Researcher: The target is an SCO family protein from Pseudomonadota.

Target sequence: MASDLPNDSLYQLRVQLVSQTGSKVGLNLDQGYPTLLSMFYGSCTAACPMLITSIQVYESHLDPASQARLRVLLVSFDPSADTPEQLAKLAQLHRADPVRWTFASASETDARKIAALLGFSYRRLPDGTFDHSLLIKLLDREGRVVGATTTLVGDTEFQAKLQKATSANAP

Starting minibinder: SSVEEMEELLYFFFVKNRGNPERFVAALASFKKEIRKILSDEDIERLYKKMSKVDPEMARRFLEEIRKP

Folding the sequences together gives this model.
Amino acid sequence: MASDLPNDSLYQLRVQLVSQTGSKVGLNLDQGYPTLLSMFYGSCTAACPMLITSIQVYESHLDPASQARLRVLLVSFDPSADTPEQLAKLAQLHRADPVRWTFASASETDARKIAALLGFSYRRLPDGTFDHSLLIKLLDREGRVVGATTTLVGDTEFQAKLQKATSANAP
Amino acid sequence: SSVEEMEELLYFFFVKNRGNPERFVAALASFKKEIRKILSDEDIERLYKKMSKVDPEMARRFLEEIRKP
């Protein structure tokens, strides 16, 4: 599997995630589908819900066939708080499609590996919350980064890349 | 446009968070500067009127929060 991946594929990274259903999965769980990938923490009452909503708006601009091809993977960097039960509650709150959306957590060690791979920054603050970047990566079917955005809205270049990556003929 | 996309995002988020006004207001507070870089006073008033047709009380919470310094 790994030997068949492009050298620049993020799916080369070997980590273990635990999904909202309790399933153990790899970063490559959506291999074969274009994927939006980001990191979050579930007790973030303000910024993370807005990030999730931003992703839902981006995908809503796709035609139904393109949307059906898209997968969304959100990886928590706070595994002690983001149990499968808490992740499932978050998915239900946002009415995320369970076929296309996966909420998962990584161990603290694996979260650092994933963050480094993505260029995502986070640190725990004295009050127990996190300071972290906003970053959404768009992966092709083999896990290569083909787009990225750091803004909630107005990134027309990213939207165009999303449309291209979700087309029937995309690699 | 950025204006249209921000209005769409905020309206979708408003509708999704009916019944949880504290979550809605907290998110606004966190992104207020980014929102105000894109939306003018006229845009905010237009969005407020649209929100008011759905939930007048939460629409007032939107207006109160977005206007705070």
């Amino acid at each position: 599997m790994a030997s068949d991946l492009p050298n620049d594929s993020l799916y080369q990274l070997r980590v273990q995630l635990v999904s909202q259903t309790g399933s153990k999965v790899g970063l490559n769980l959506d291999q074969g589908y274009p994927t939006l990938l980001s990191m979050f923490y579930g007790s973030c009452t303000a910024a993370c819900p807005m990030l999730i909503t931003s992703i839902q708006v981006y995908e809503s601009h796709l035609d139904p066939a393109s949307q059906a091809r898209l997968r969304v993977l959100l990886v928590s960097f706070d595994p002690s708080a983001d149990t499968p039960e808490q992740l499932a509650k978050l998915a239900q709150l946002h009415r995320a499609d369970p076929v296309r959306w996966t909420f998962a957590s990584a161990s603290e060690t694996d979260a650092r590996k994933i963050a480094a791979l993505l260029g995502f920054s986070y640190r725990r603050l004295p009050d127990g919350t996190f300071d972290h970047s906003l970053l959404i990566k768009l992966l092709d079917r083999e896990g290569r980064v083909v787009g990225a955005t750091t803004t909630l809205v107005g990134d027309t270049e990213f939207q165009a890349k999303l449309q291209k990556a979700t087309s029937a003929n995309a690699p | 446009s950025s204006v249209e996309e921000m209005e769409e995002l905020l309206y979708f988020f408003f509708v999704k968070n009916r019944g949880n006004p504290e979550r809605f207001v907290a998110a606004l507070a966190s992104f207020k500067k980014e929102i105000r870089k894109i939306l003018s006073d006229e845009d905010i008033e237009r969005l407020y009127k649209k929100m008011s047709k759905v939930d007048p009380e939460m629409a007032r919470r939107f207006l109160e929060e977005i206007r705070k310094p």

Modeller: Every structure here, and every gain, loss or lack of change, is computed rather than measured.

Researcher: What does Glu5Thr/Met6Phe/Lys16Ser do in the binder's first helix?

Modeller: Glu5 and Met6 touch target Val153, Glu5 hydrogen-bonds to the target's Gly154 backbone, and Lys16 to target Thr53, Gln56 and His94. The candidate ranks lower than the starting design, which remains our reference. It has no reliable placement on the target. Serine is probably too short to replace lysine's bonds, but any of the mutations could be responsible.

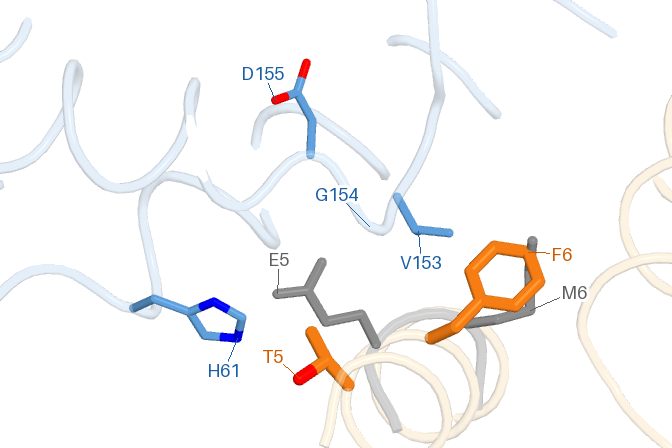
Glu5Thr/Met6Phe overlaid on the reference pose near target Val153 and Gly154, with old side chains gray, new ones orange and target residues blue. Dashes in these pictures mark polar contacts in a single prediction; the text follows the consensus of the predictions, so the two can differ.

Researcher: And Leu9Val, in the same helix?

Modeller: Leu9 sits among target Met50, Ser54, Leu152 and Val153. Valine is predicted to weaken binding, and the binder's position becomes uncertain. It is still hydrophobic, but being shorter and branched near the backbone, it probably fills this largely nonpolar patch less well.

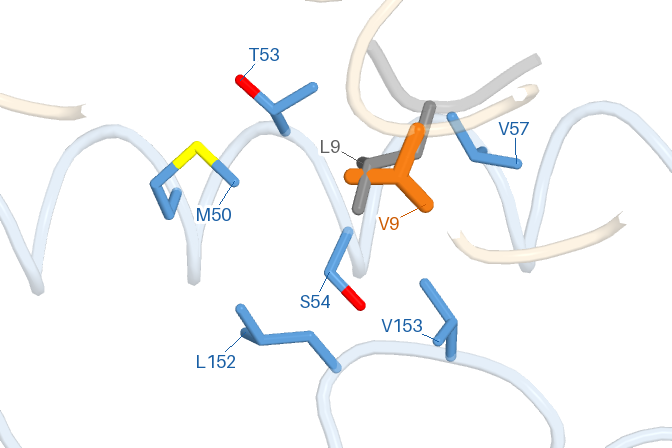
Leu9Val among target Met50, Ser54, Leu152 and Val153.

Researcher: What about Phe12Arg, one turn along?

Modeller: Phe12 rests against target Val57. Arginine comes out ahead in the prediction and joins the reference. It hydrogen-bonds to target Ser60, so a long polar side chain may suit this edge of the site. Elsewhere, binder Ala27 gains target Met50, while binder Arg23 loses its contact with target Pro49 and its bond to His94.

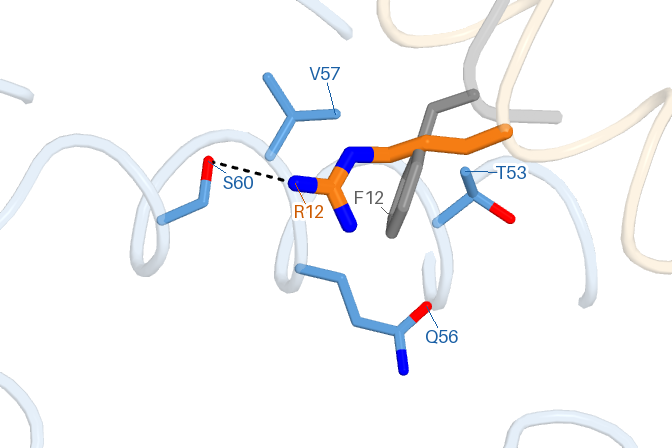
Phe12Arg beside target Val57 and Ser60.

Researcher: How does Leu9Ala/Lys16Glu fare?

Modeller: Leu9 occupies the nonpolar patch, and Lys16 bonds to target Thr53, Gln56 and His94. The pair is computed to be strongly unfavorable, with no dependable docking. Alanine would leave a cavity, and glutamate cannot donate hydrogen bonds as lysine does; either could matter.

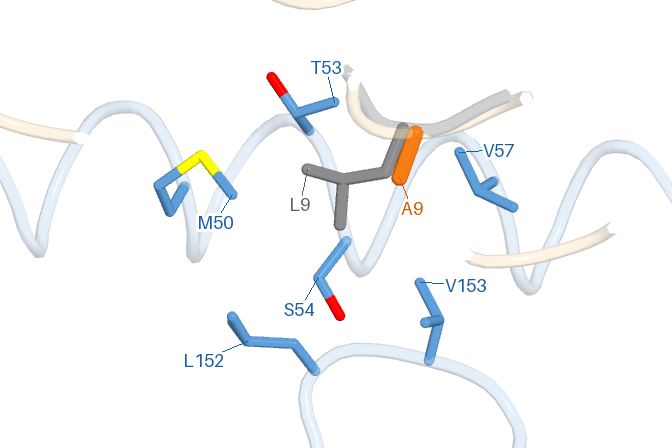
Leu9Ala facing target Met50, Leu152 and Val153.

Researcher: What happens with Val15Leu/Ser30Ile?

Modeller: Val15, in helix 1, has no lasting target contact, and Ser30, in helix 2, only grazes target Ala46. The modelled interface improves, and both are kept. Their own contacts are unchanged, but binder Phe31 gains target Leu134, and binder Glu34 bonds to the target's Leu152 backbone. Binder Arg12 trades target Ser60 for Thr53, and binder Ala27 loses target Met50. The helices may settle differently, though the cause is unclear.

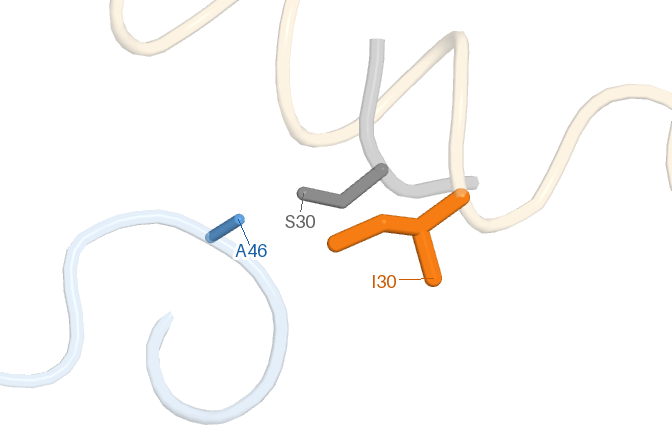
Ser30Ile next to target Ala46.

Researcher: And Lys16Glu/Phe31Leu?

Modeller: Lys16 holds its polar partners, while Phe31, in helix 2, lies against target Ala47, Met50, Leu134 and Leu152. This candidate falls far behind in the prediction and cannot be placed reliably. Lys16Glu again accompanies a large loss, but removing the aromatic ring may also contribute.

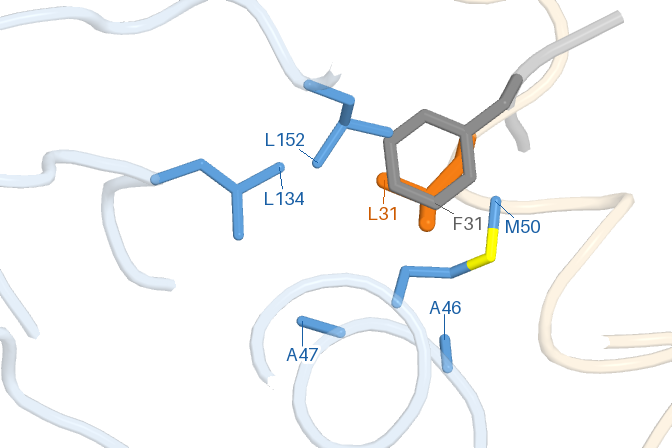
Phe31Leu among target Ala47, Met50, Leu134 and Leu152.

Researcher: What comes of Leu9Gly/Phe31Tyr/Glu34Val?

Modeller: Leu9 and Phe31 share target Met50 and Leu152, and Glu34, in helix 2, bonds to that leucine's backbone. Binding is predicted to weaken greatly, and no trustworthy complex emerges. Plausibly, glycine empties the patch and loosens the helix, valine forfeits the bond, and tyrosine brings a hydroxyl into nonpolar surroundings.

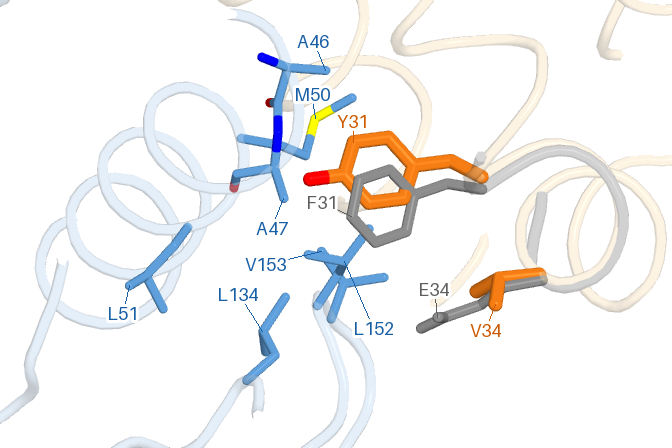
Phe31Tyr/Glu34Val overlaid on the reference pose near target Met50, Leu134 and Leu152.

Researcher: How about Glu5Ala/Arg23Asp?

Modeller: Glu5 touches target His61 and Val153 and bonds to the Gly154 backbone; Arg23, in helix 2, merely brushes target Thr45 and Leu93. The candidate ranks higher and becomes the reference. Ala5 retains target Val153, and Asp23 hydrogen-bonds to target Thr45. That bond or alanine's helix preference may help, and the Glu5 bond appears dispensable.

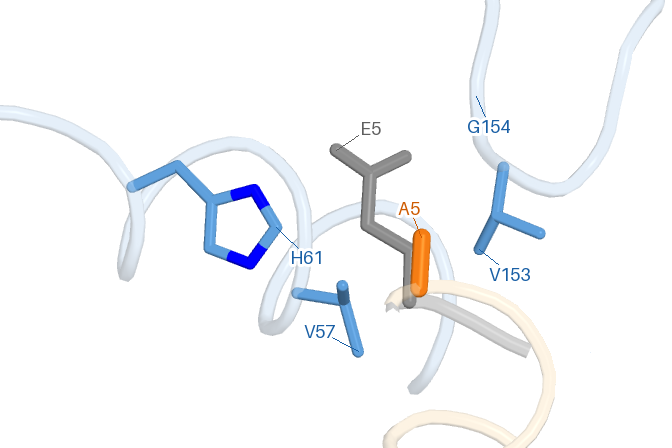
Glu5Ala near target His61, Val153 and Gly154.

Researcher: What does Met6Ile/Phe31Tyr give?

Modeller: Met6 touches target Val153, and Phe31 meets target Ala47, Met50, Leu134 and Leu152. The modelled interface deteriorates. Ile6 keeps its partner, while Tyr31 bonds to the target's Ala47 backbone but loses Leu134. The new bond may not repay the lost packing, or isoleucine may suit the helix less.

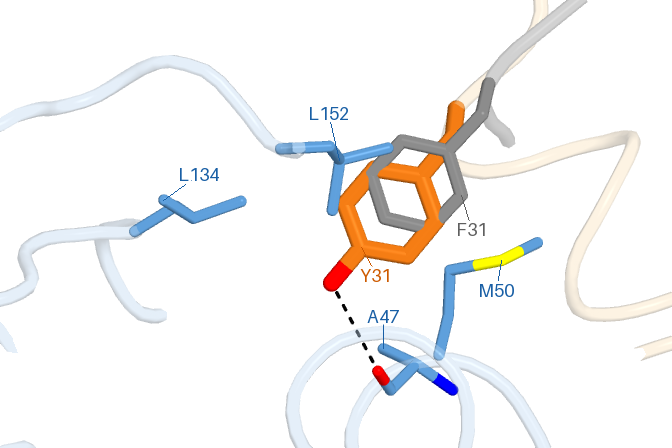
Phe31Tyr beside target Ala47, Met50, Leu134 and Leu152.

Researcher: And Leu9Asp/Phe13Thr?

Modeller: Leu9 now contacts target Met50, Thr53, Ser54, Val57, Leu152 and Val153; Phe13, a turn along, covers target Pro49, Met50 and Thr53. The candidate ranks far lower, without a settled binding position. Burying a charge while removing a neighboring ring probably undermines the hydrophobic center.

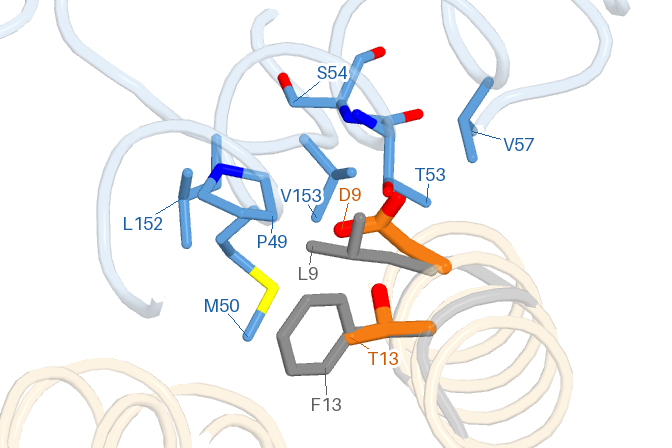
Leu9Asp/Phe13Thr overlaid on the reference pose near target Pro49, Met50 and Leu152.

Researcher: What about Glu8Gln, in helix 1?

Modeller: Glu8 leans on target Val57 and hydrogen-bonds to target Ser60 and His61. The mutation is computed to be unfavorable. Glutamine keeps all those contacts, so they do not explain the result; the negative charge itself may be useful.

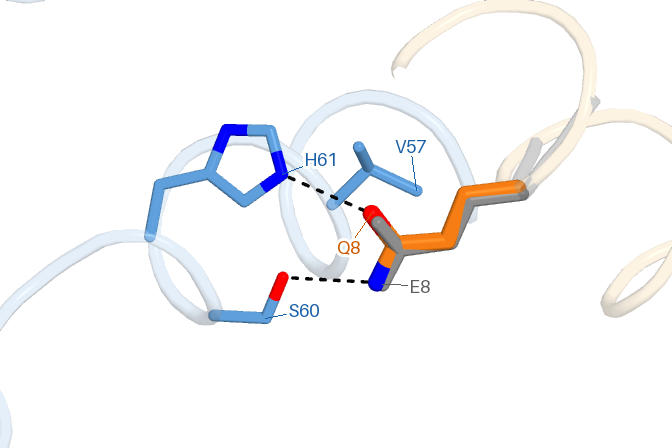
Glu8Gln beside target Val57, Ser60 and His61.

Researcher: How does Leu9Lys/Glu34Asp compare?

Modeller: Leu9 fills the central patch, and Glu34 reaches the target's Leu152 backbone. The pair is predicted to weaken binding sharply, leaving the docking unresolved. Lysine would bury a charge, and the shorter aspartate may not reach that backbone.

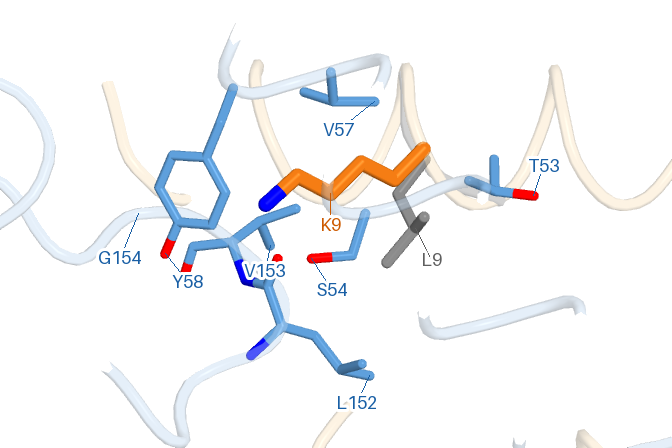
Leu9Lys overlaid on the reference pose near target Ser54, Val57 and Val153.

Researcher: And Glu8Leu/Arg12Met?

Modeller: Glu8 bonds to target Ser60 and His61, and Arg12 lies against target Thr53. This candidate comes out far behind in the prediction, with no credible placement. Leucine cannot make glutamate's bonds, and this edge probably prefers polar partners, though the mutations' effects cannot be separated.

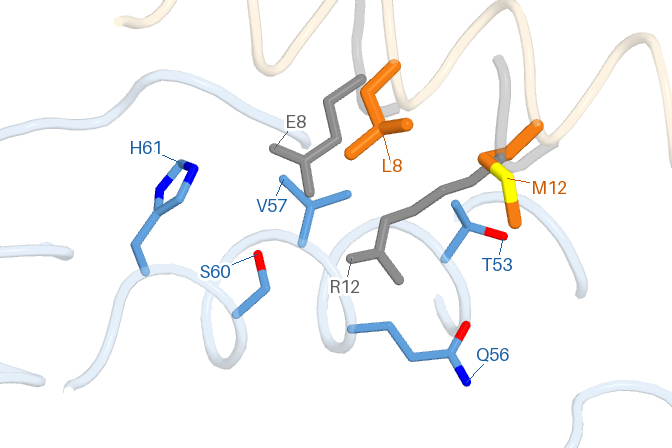
Glu8Leu/Arg12Met facing target Thr53, Val57, Ser60 and His61.

Researcher: What follows from Asn17Met/Ala26Arg/Ser52Ala?

Modeller: Asn17 in helix 1 and Ser52 in helix 3 lack persistent target contacts, while Ala26 in helix 2 skims target Ala46. The combination is computed to be favorable and is carried forward. Arg26 settles against target Ala46, Met17 grazes target Thr45 and Pro49, and Ala52 stays out of contact. Fuller coverage of that target loop may help, as may better helix formation.

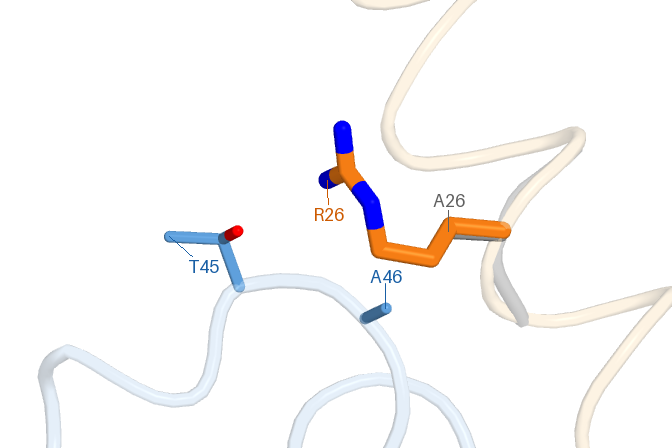
Ala26Arg beside target Thr45 and Ala46.

Researcher: What does Phe13Glu do?

Modeller: Phe13 covers target Pro49 and Met50. The modelled interface deteriorates severely. Glu13 keeps both partners and adds a bond to target Thr53, but binder Leu9 loses target Thr53 and Val57. A hydrogen bond apparently cannot offset placing a charge against nonpolar side chains.

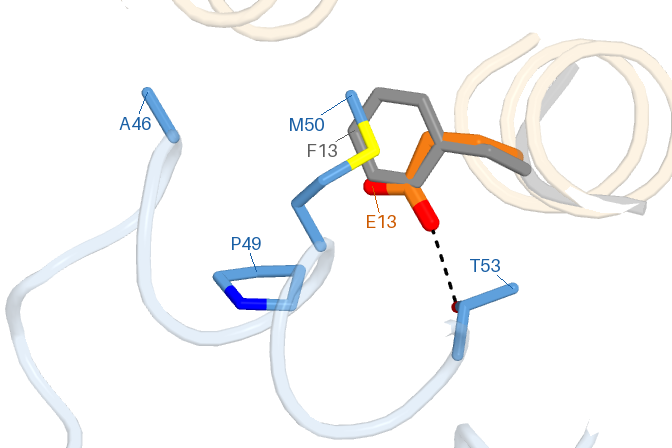
Phe13Glu against target Pro49, Met50 and Thr53.

Researcher: And Ser2Ala/Tyr11Leu, both in helix 1?

Modeller: Ser2 lightly touches target Val153 and Gly154, and Tyr11 has no regular target partner. Predicted binding is essentially unchanged, so the reference stays. The contacts are also unchanged, suggesting that neither side chain contributes much.

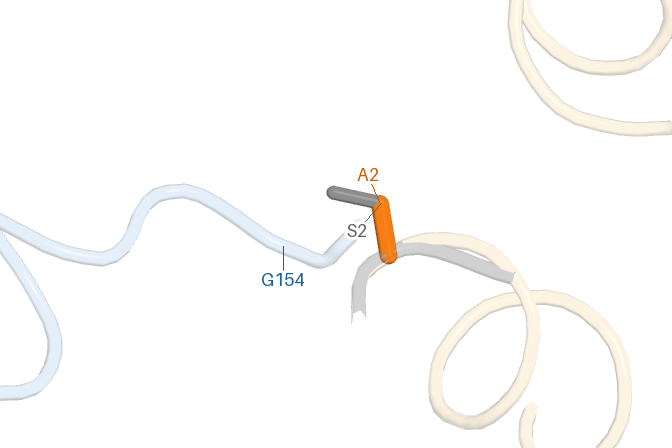
Ser2Ala near target Gly154.

Researcher: How about Arg18Ala/Asn20Arg/Glu64Asp?

Modeller: Arg18 and Asn20 lie in a binder loop and Glu64 in helix 4, none steadily engaging the target. The candidate ranks about level and is not kept. Arg20 gains a bond to the target's Thr45 backbone, perhaps too exposed to water to add much.

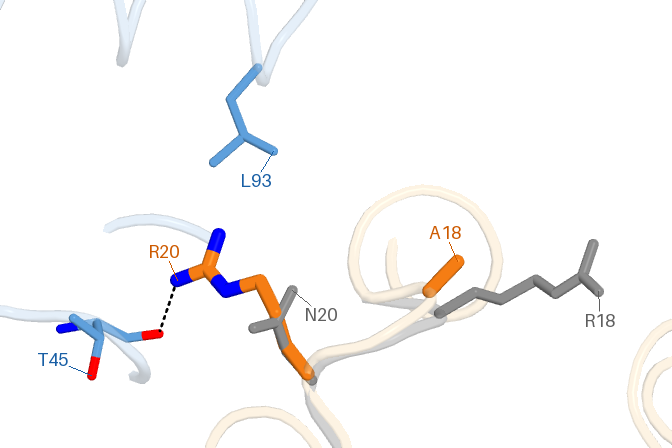
Arg18Ala/Asn20Arg with target Thr45 and Leu93.

Researcher: What happens with Arg12Asp/Ala27Glu?

Modeller: Arg12 touches target Thr53, and Ala27, in helix 2, touches target Ala46. The pair is computed to be highly unfavorable. Asp12 scarcely reaches Thr53, while Glu27 meets target Ala47, Cys48 and Pro49 and bonds to the Met50 backbone. Binder Met6 gains target Leu152, but binder Glu8 loses its hydrogen bonds and Leu9 loses target Val57. The larger Glu27 may lever the binder out of position, though Asp12 could share the blame.

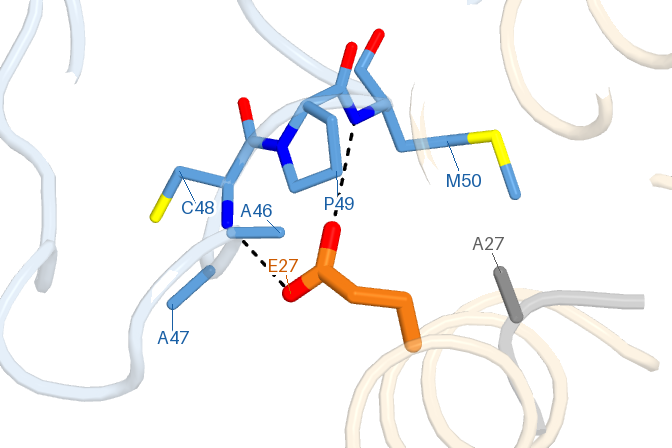
Ala27Glu beside target Ala46, Ala47, Cys48, Pro49 and Met50.

Researcher: And Leu9Met?

Modeller: Leu9 contacts target Met50, Thr53, Ser54, Val57, Leu152 and Val153. Methionine ranks lower. It keeps the same partners, while binder Ser2 gains a bond to the target's Gly154 backbone and binder Arg12 moves from target Thr53 to Val57. These contacts offer no clear explanation; a more flexible side chain may cost more to hold in place.

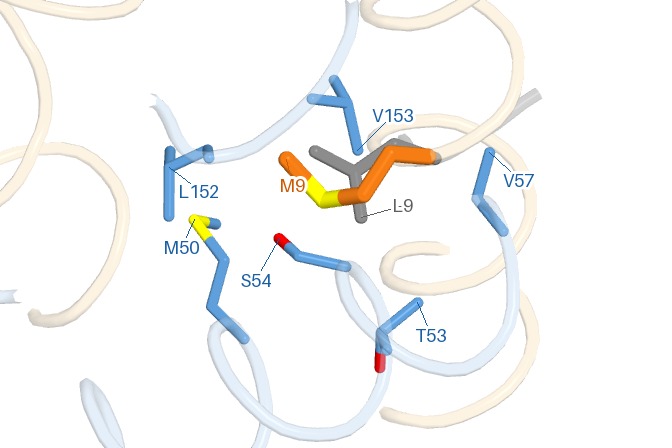
Leu9Met among target Met50, Val57, Leu152 and Val153.

Researcher: Which design is best overall?

Modeller: The reference carrying Glu5Ala/Phe12Arg/Val15Leu/Asn17Met/Arg23Asp/Ala26Arg/Ser30Ile/Ser52Ala. It ranks far higher than the start, and its interface is predicted with confidence.

Final sequence: SSVEAMEELLYRFFLKMRGNPEDFVRALAIFKKEIRKILSDEDIERLYKKMAKVDPEMARRFLEEIRKP

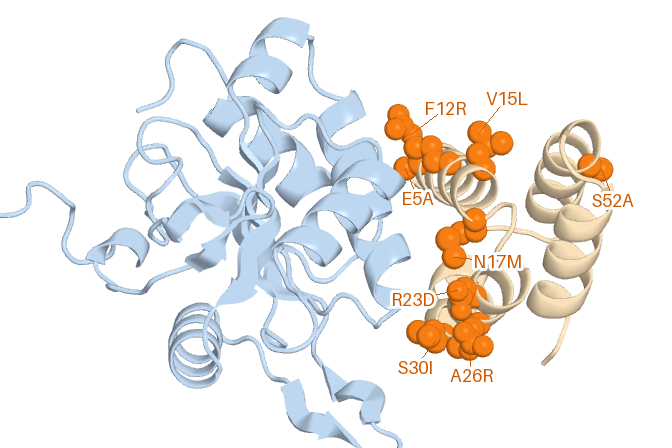
The final complex, with the target pale blue, the binder pale orange and side chains that differ from the start as orange spheres.

Researcher: What does this target want from a binder?

Modeller: The predictions favor a hydrophobic center around target Met50, made of binder Leu9, Phe13 and Phe31. At position 9, leucine outranks even valine and methionine. The case for Phe31 is less direct, since it changes only alongside other residues.

Around that center they favor polar side chains: binder Glu8 for target Ser60 and His61, Lys16 for target Thr53, Gln56 and His94, Asp23 for target Thr45, and Glu34 for the target's Leu152 backbone, with arginine rather than phenylalanine at position 12. Of these, only Glu8 and Arg12 have support from single mutations. Binder Ala5 and Met6 cover target Val153, while binder Arg26 and the small Ala27 cover target Ala46.

The predictions argue against shrinking or charging the center, making positions 8 and 12 both nonpolar, and probably placing acids at 12, 16 or 27. They also disfavor gaining a hydrogen bond at the expense of the central packing.